Researcher: The target is a DUF1797 family protein, with this sequence: MKGSQLVAIIKRLEAMQEADSNETQTRRFEKNGDERGLVSYDPQTETFELEEMATHQTFKFDNIDLVAMEIFDLLDDGTDPEDETPSATE

The starting design is an 89-residue minibinder: MKEIIRRLKRILAIVLELEKLARSSKLKLLVIVLKRKLKKLIRAFENPNSEPYQIFSKMSPENQERFVSMFEEQAEELRKMVLADLASQ

Modelled complex:
């Protein structure tokens, strides 16, 4: 598979749901050796919780597509906003 | 998809104003992170071949609205925090 990176993220999240355990499942997402996010799935509330390492903010999602898109954004180095933003007009 | 992009750009405009007002290191960091997320998302949604575009287009209208509303809520929460911080002066 050419690898939709977003599909790969969704599959990892699905594995957390399919663990068939009453215990919270936790997975870390890294890019270039840097931990970018920590995702927890609570099967009792059916909720993902994403902690962004850059801000230490936590966000809750009750839909796998929503959290997957946030994780994809955390891992996306295709265009570094810091390198492009200073040269663009506001 | 054009309307979704317009909503995201409106949220980005709000966040750009919050960037000018944020004083604390924490608030500056939160605003900058949201700014980057919005810019990357808008770029992705302007490209029909991007994975975010393709996944979002398959979402139900309810989930599409929830996704965009999440960013609106984040921006509003940041606005409250920034304004409260300024008012403490």
């Amino acid at each position: 598979m050419k690898g939709s990176q977003l599909v790969a993220i969704i599959k990892r999240l699905e594995a957390m749901q399919e663990a068939d355990s009453n215990e919270t499942q936790t997975r870390r997402f890294e890019k270039n050796g840097d931990e970018r996010g920590l995702v927890s799935y609570d099967p009792q509330t059916e909720t993902f919780e994403l902690e962004e390492m850059a801000t230490h903010q936590t966000f809750k999602f009750d839909n796998i597509d929503l959290v997957a898109m946030e994780i994809f954004d955390l891992l996306d180095d295709g265009t570094d906003p810091e390198d492009e933003t200073p040269s663009a007009t506001e | 998809m054009k309307e979704i992009i317009r909503r995201l750009k409106r949220i980005l405009a709000i966040v750009l104003e919050l960037e000018k007002l944020a004083r604390s290191s924490k608030l500056k960091l939160l605003v900058i992170v949201l700014k980057r997320k919005l810019k990357k998302l808008i770029r992705a949604f302007e490209n029909p071949n991007s994975e975010p575009y393709q996944i979002f287009s398959k979402m139900s209208p309810e989930n599409q609205e929830r996704f965009v509303s999440m960013f609106e809520e984040q921006a509003e929460e940041l606005r409250k925090m920034v304004l409260a911080d300024l008012a403490s002066q």

What does the site look like?

Modeller: The target's helices supply hydrophobic L6, I10, L66, M69 and F72, along with acidic D65, E70 and D73. Its strands add E52, Q57, F59 and F61, and its loops include S4, T55, D62, D76 and P81. Nothing here is measured in a lab: the structures and the effect of each substitution are computed predictions. Each mutant is made from, and compared with, the best design so far, which we call the reference.

Researcher: What does K37E do, in the binder's second helix?

Modeller: It is predicted to impair binding, so the starting design remains the reference. Neither version can be placed on the target with confidence, which leaves no contacts to explain the result. Swapping a positive charge for a negative one may simply suit an acidic site poorly.

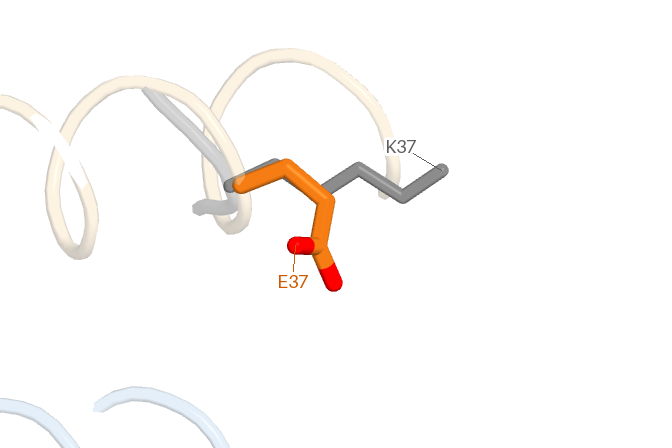
Close-up of K37E with the old binder laid onto the new pose, the old side chain gray and the new one orange; target residues, blue in the close-ups, are too distant to be drawn here. These views use one predicted model apiece and draw its polar contacts as dashes; the description keeps to bonds found in a majority of the models.

Researcher: And R66K, in the fourth helix?

Modeller: The calculation favors it, and this mutant becomes the reference. The binder now has a well-defined position, with its K66 forming a salt bridge to target D62. Arginine is also positive, so the difference presumably lies in lysine's shorter reach or smaller charged tip.

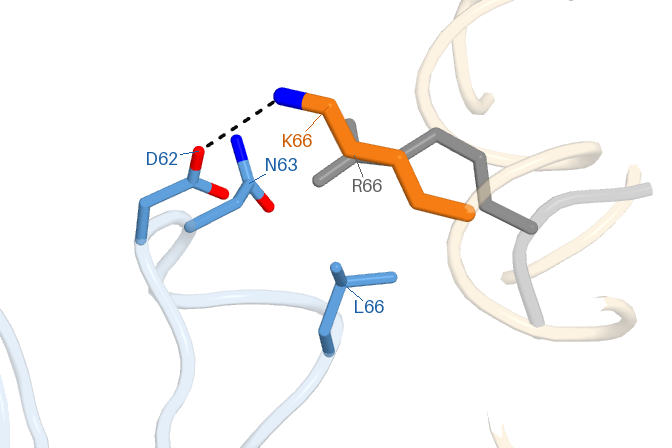
R66K, shown with target D62, N63 and L66.

Researcher: How does E51D fare in the third helix?

Modeller: It is predicted to be tolerated, with no clear gain, so E51 stays. The glutamate hydrogen-bonds to target S4 and the backbone of Q5, and rests against S4, L6 and F72. The shorter aspartate retains the bond to S4 and the contact with L6, while binder M70 picks up a contact with target E70. That seems enough to offset what is lost.

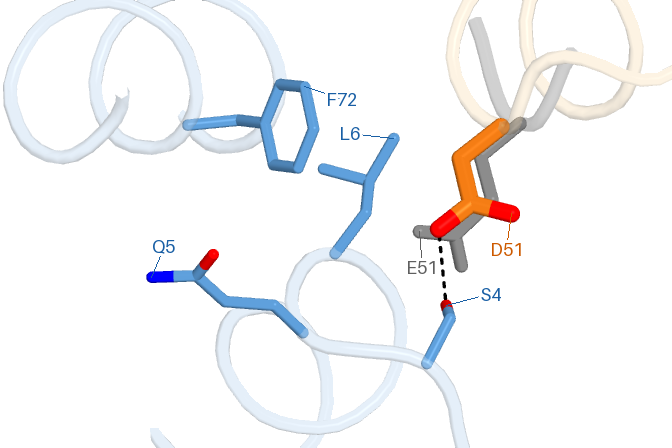
E51D beside target S4, Q5, L6 and F72.

Researcher: What about K37R, back in the second helix?

Modeller: This mutant is expected to be a much weaker binder. In the reference, binder K37 forms a salt bridge with target E52; with arginine, the placement of the whole binder becomes uncertain. Positive charge alone is apparently insufficient, and the broad, flat guanidinium group may fit less well than lysine's compact amine.

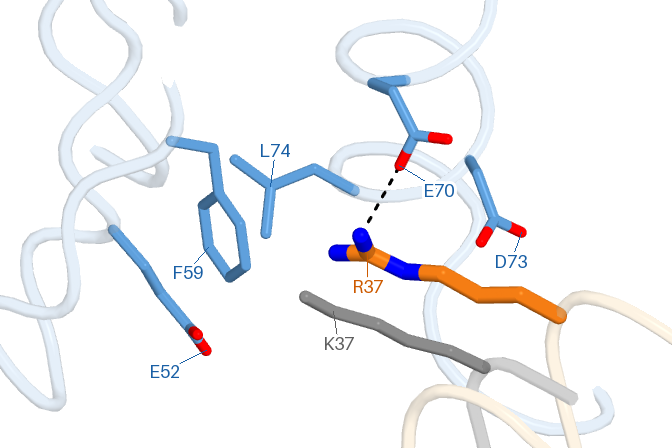
K37R among target E52, F59, E70, D73 and L74.

Researcher: What happens next door, with R36V?

Modeller: The calculation strongly disfavors it. Binder R36 pairs with target D83, a salt bridge that valine cannot make, and the mutant has no reliable binding arrangement. Valine also branches close to the backbone, which tends to suit helices poorly, so both charge and helix stability could contribute.

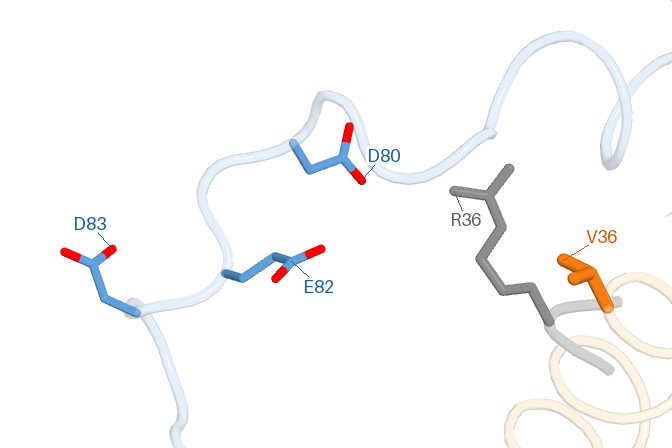
R36V with target D80, E82 and D83.

Researcher: How does F67L compare, in the fourth helix?

Modeller: It is predicted to be very damaging. The ring of binder F67 lies against target L66 and M69, and with leucine the complex is no longer well defined. Leucine is hydrophobic too, but it is smaller and lacks a flat face, so it probably covers this patch less fully.

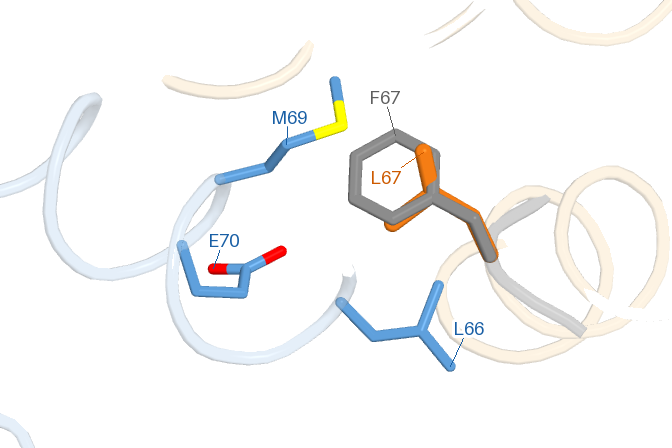
F67L laid onto the earlier design's pose, with target L66, M69 and E70.

Researcher: Further along that helix, what does Q74M do?

Modeller: Predicted binding is sharply impaired. Binder Q74 sits against F59 on a target strand, whereas the methionine mutant cannot be confidently positioned. Methionine might seem a natural partner for an aromatic ring, so that contact does not explain the loss. The polar end of glutamine may matter.

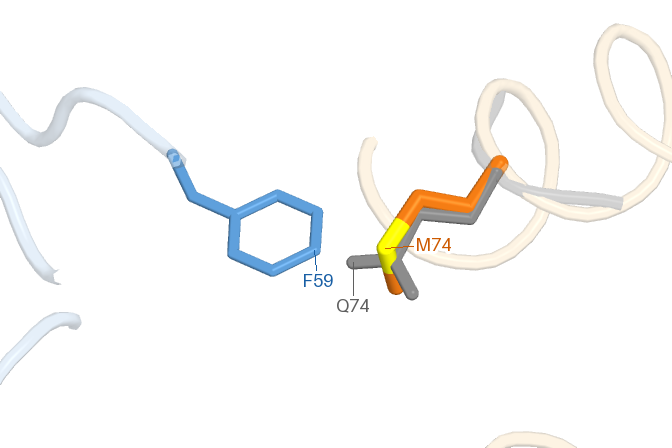
Q74M laid onto the earlier design's pose, beside target F59.

Researcher: And Q74I at the same position?

Modeller: It too is heavily disfavored by the calculation, and Q74 stays. The arrangement that holds glutamine against target F59 again gives way to an uncertain one. Since flexible methionine and branched isoleucine fare alike, their shared lack of polarity is a plausible cause.

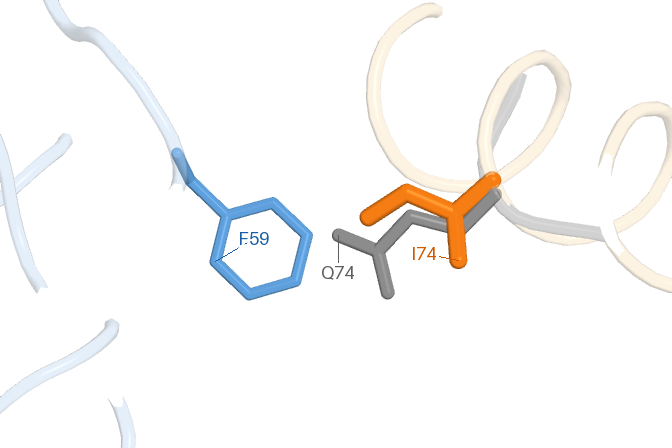
Q74I laid onto the earlier design's pose, beside target F59.

Researcher: What is the effect of F67W?

Modeller: Tryptophan is predicted to impair binding, though less severely than leucine. Where phenylalanine meets target L66 and M69, the larger ring yields no dependable placement. Being aromatic is apparently not enough, and the patch may select for size and shape as well.

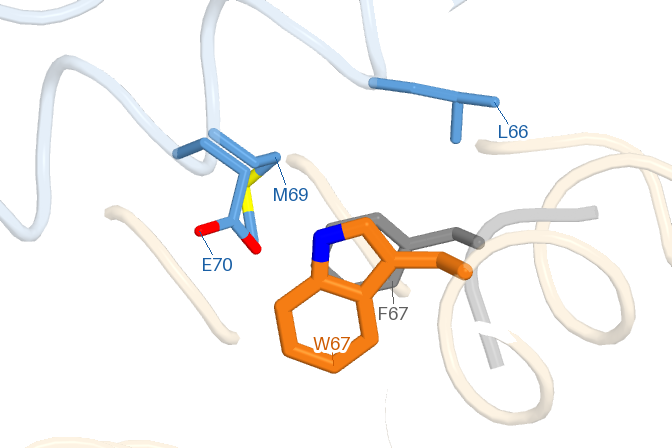
F67W with target L66, M69 and E70.

Researcher: Returning to the third helix, how does E51T do?

Modeller: A far weaker binder is expected. The hydrogen bonds from binder E51 to target S4 and the Q5 backbone belong to a pose that becomes unreliable with threonine. Threonine can hydrogen-bond, but it is short, branched and neutral. Given that aspartate is tolerated, the carboxylate looks like the useful feature.

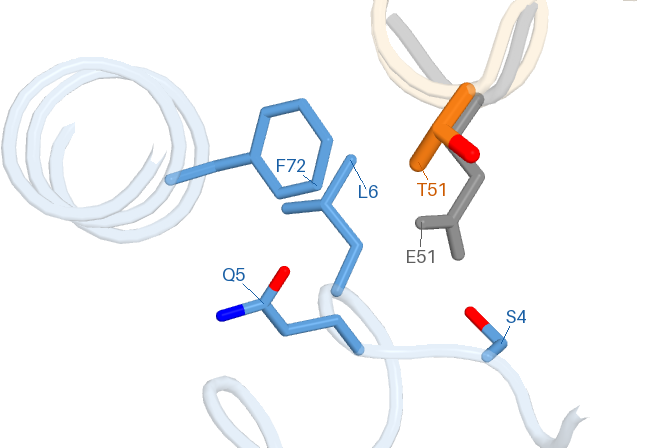
E51T laid onto the earlier design's pose, with target S4, Q5, L6 and F72.

Researcher: What about I55F, a turn along the same helix?

Modeller: That substitution is predicted to be highly advantageous, and it joins R66K in the reference. Isoleucine touches target L6 and M69; phenylalanine keeps those partners and also reaches I10 and D65. Elsewhere, binder M70 comes into contact with target E70. The larger ring probably fills hydrophobic space on the target's helices that isoleucine leaves open.

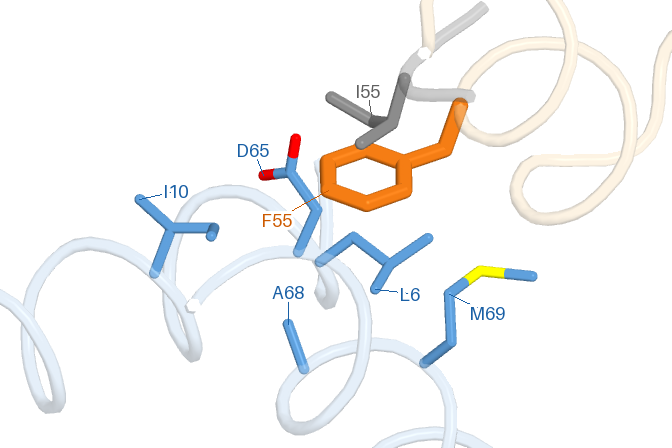
I55F among target L6, I10, D65, A68 and M69.

Researcher: On that background, what does Q74R do?

Modeller: It is predicted to improve binding and is carried forward too. Like glutamine, arginine lies against target F59, but it adds a salt bridge to target E70. Binder K37 also gains a salt bridge to target D73, while binder K66 loses its contact with target L66. A long side chain with a polar tip seems suited to a spot between an aromatic ring and an acid, which would also account for the poor showing of methionine and isoleucine.

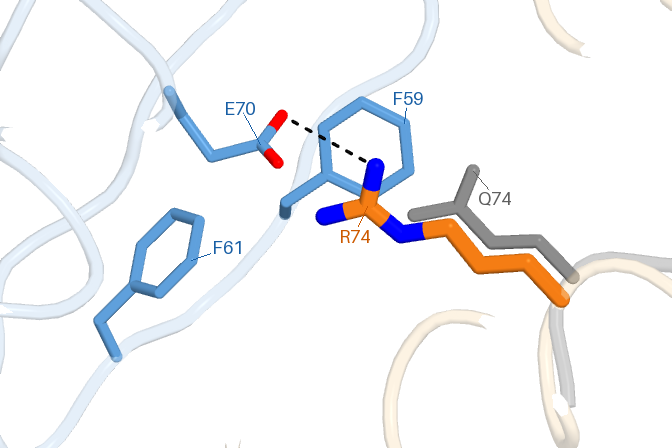
Q74R with target F59, F61 and E70.

Researcher: How does F55D fare in the third helix?

Modeller: It is predicted to be severely damaging. The ring that spans target L6, I10, D65 and M69 is gone, and so is any trustworthy placement of the binder. Aspartate would put a small, charged group against hydrophobic side chains and near acidic D65, likely adding repulsion to the loss of packing.

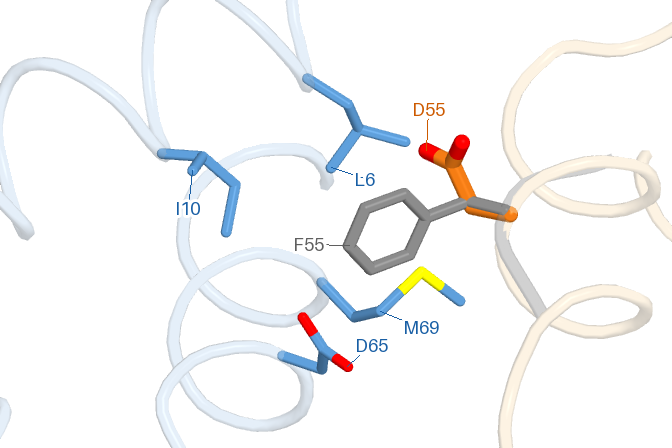
F55D laid onto the earlier design's pose, with target L6, I10, D65 and M69.

Researcher: And F67I, in the fourth helix?

Modeller: The calculation disfavors it, so F67 stays. The complex remains well defined, but isoleucine touches only target L66 and misses M69. Binder M70 also loses contact with target E70. New contacts appear from binder K35 to target E82 and from binder F56 to target M69, as does a salt bridge from binder R36 to target D80, yet they apparently fail to compensate. Phenylalanine seems to fit here better than either the smaller or the larger replacements.

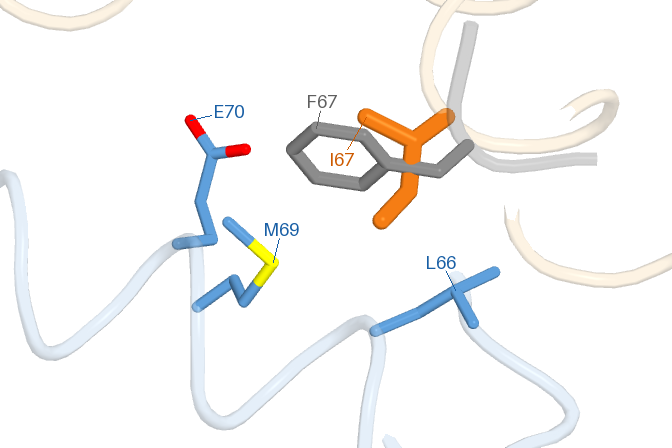
F67I beside target L66, M69 and E70.

Researcher: What does R43K do in the second helix?

Modeller: Predicted binding is essentially unchanged, and the reference keeps R43. Arginine leans on target P81, while lysine only grazes target T79. Neither forms a salt bridge with this loop, which suggests that little depends on the exact shape of the positive group.

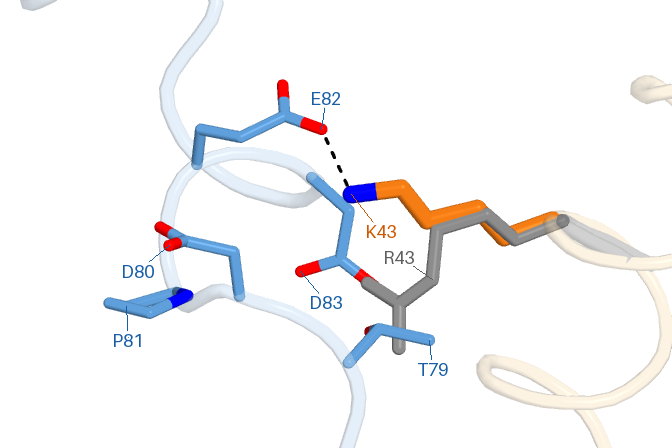
R43K with target T79, D80, P81, E82 and D83.

Researcher: What about L30Q, earlier in that helix?

Modeller: It is predicted to be tolerated, but is not carried forward. Leucine and glutamine both rest against target T55 and Q57. Those partners are polar, so this spot probably has no strict need for a hydrophobic side chain, and one of similar size can serve.

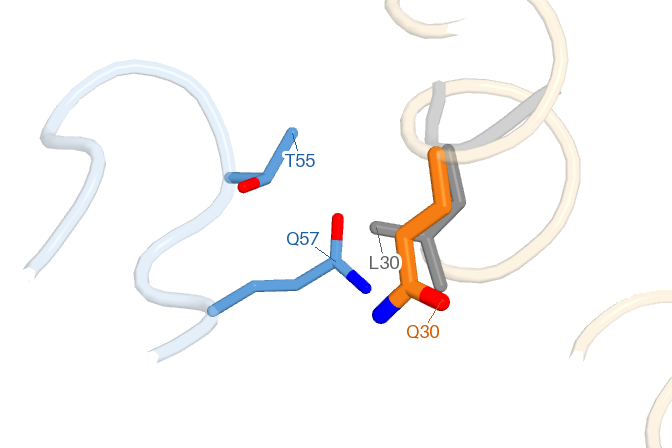
L30Q beside target T55 and Q57.

Researcher: How does M70Q compare, in the fourth helix?

Modeller: The calculation has no real preference, so M70 remains. Methionine contacts target F61 and E70, whereas glutamine just brushes E70. The contacts alone do not explain why that loss costs so little. A residue can evidently sit in the modelled interface without being essential to it.

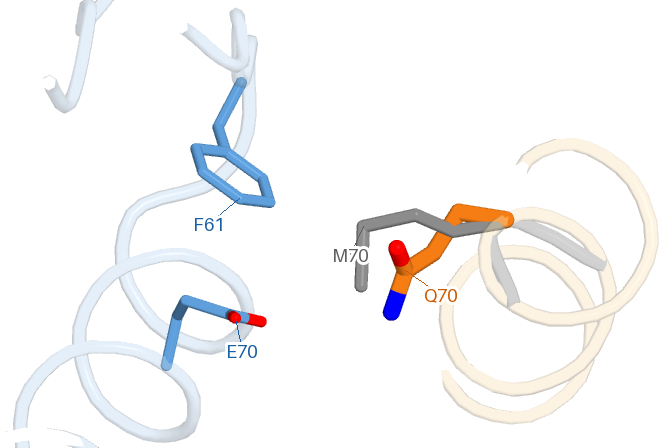
M70Q with target F61 and E70.

Researcher: What happens with K37N in the second helix?

Modeller: It is predicted to impair binding greatly. In this reference, binder K37 forms salt bridges with target E52, E70 and D73, and with asparagine the binder has no convincing position. A short, neutral side chain presumably cannot satisfy that acidic cluster. Taken with the glutamate and arginine mutants, this points to a need for both the charge and the shape of lysine.

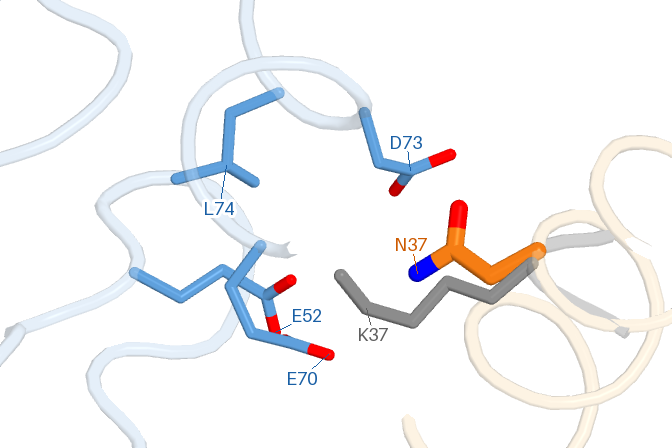
K37N laid onto the earlier design's pose, with target E52, E70, D73 and L74.

Researcher: And P52R, in the third helix?

Modeller: This mutant is expected to bind about as well as the reference, which keeps P52. Proline touches target F72; arginine does too, while also reaching M69 and forming salt bridges with D73 and D76. Binder K37 gains packing against target D73, binder F56 meets target M69, and binder E51 trades packing against target F72 for L6. The added contacts bring no clear benefit, perhaps because ordering a flexible side chain and stripping water from charges both have a cost.

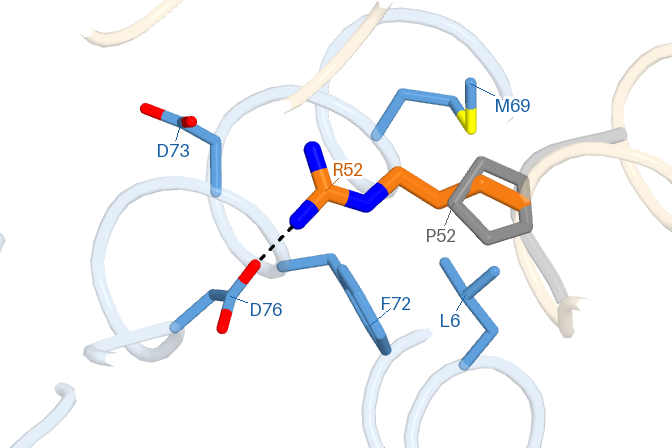
P52R among target L6, M69, F72, D73 and D76.

Researcher: Which design ranks best overall?

Modeller: The one carrying R66K, I55F and Q74R. It has a confidently modelled interface and is expected to be a much stronger binder than the starting design. Its sequence is: MKEIIRRLKRILAIVLELEKLARSSKLKLLVIVLKRKLKKLIRAFENPNSEPYQFFSKMSPENQEKFVSMFEERAEELRKMVLADLASQ

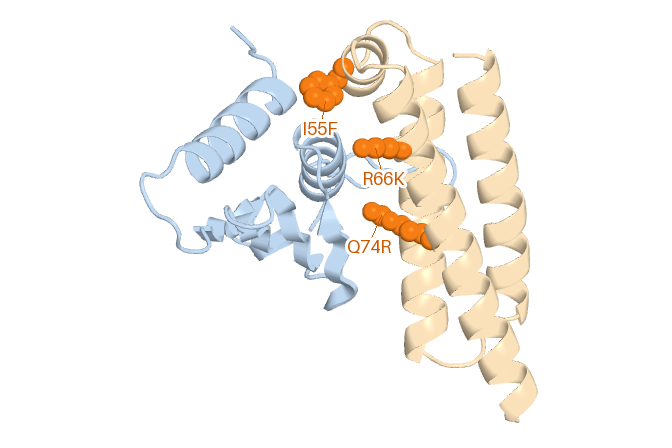
The whole final complex, with the target pale blue, the binder pale orange and the side chains changed by R66K, I55F and Q74R as orange spheres.

Researcher: So what does this target want from a binder?

Modeller: The predictions favor phenylalanine on the hydrophobic face of the target's helices, with binder F55 over target L6, I10 and M69, and binder F67 against target L66 and M69. Around these, they favor particular positive side chains for the target's acids: lysine at binder position 37 for E52, E70 and D73, lysine at 66 for D62, and arginine at 74 to lie along F59 and reach E70. They also support keeping binder R36, and a carboxylate at binder position 51 to hydrogen-bond with target S4. Binder positions 30, 43, 52 and 70 look more forgiving, although each is judged from a single substitution.

The predictions argue against an acid at binder position 37 or 55, valine at 36, threonine at 51, a nonpolar side chain at 74, and a smaller or bulkier replacement for F67. Even conservative swaps such as K37R and F67L are computed to be very costly, so at the key positions a side chain appears to need the matching shape as well as the matching charge or hydrophobicity.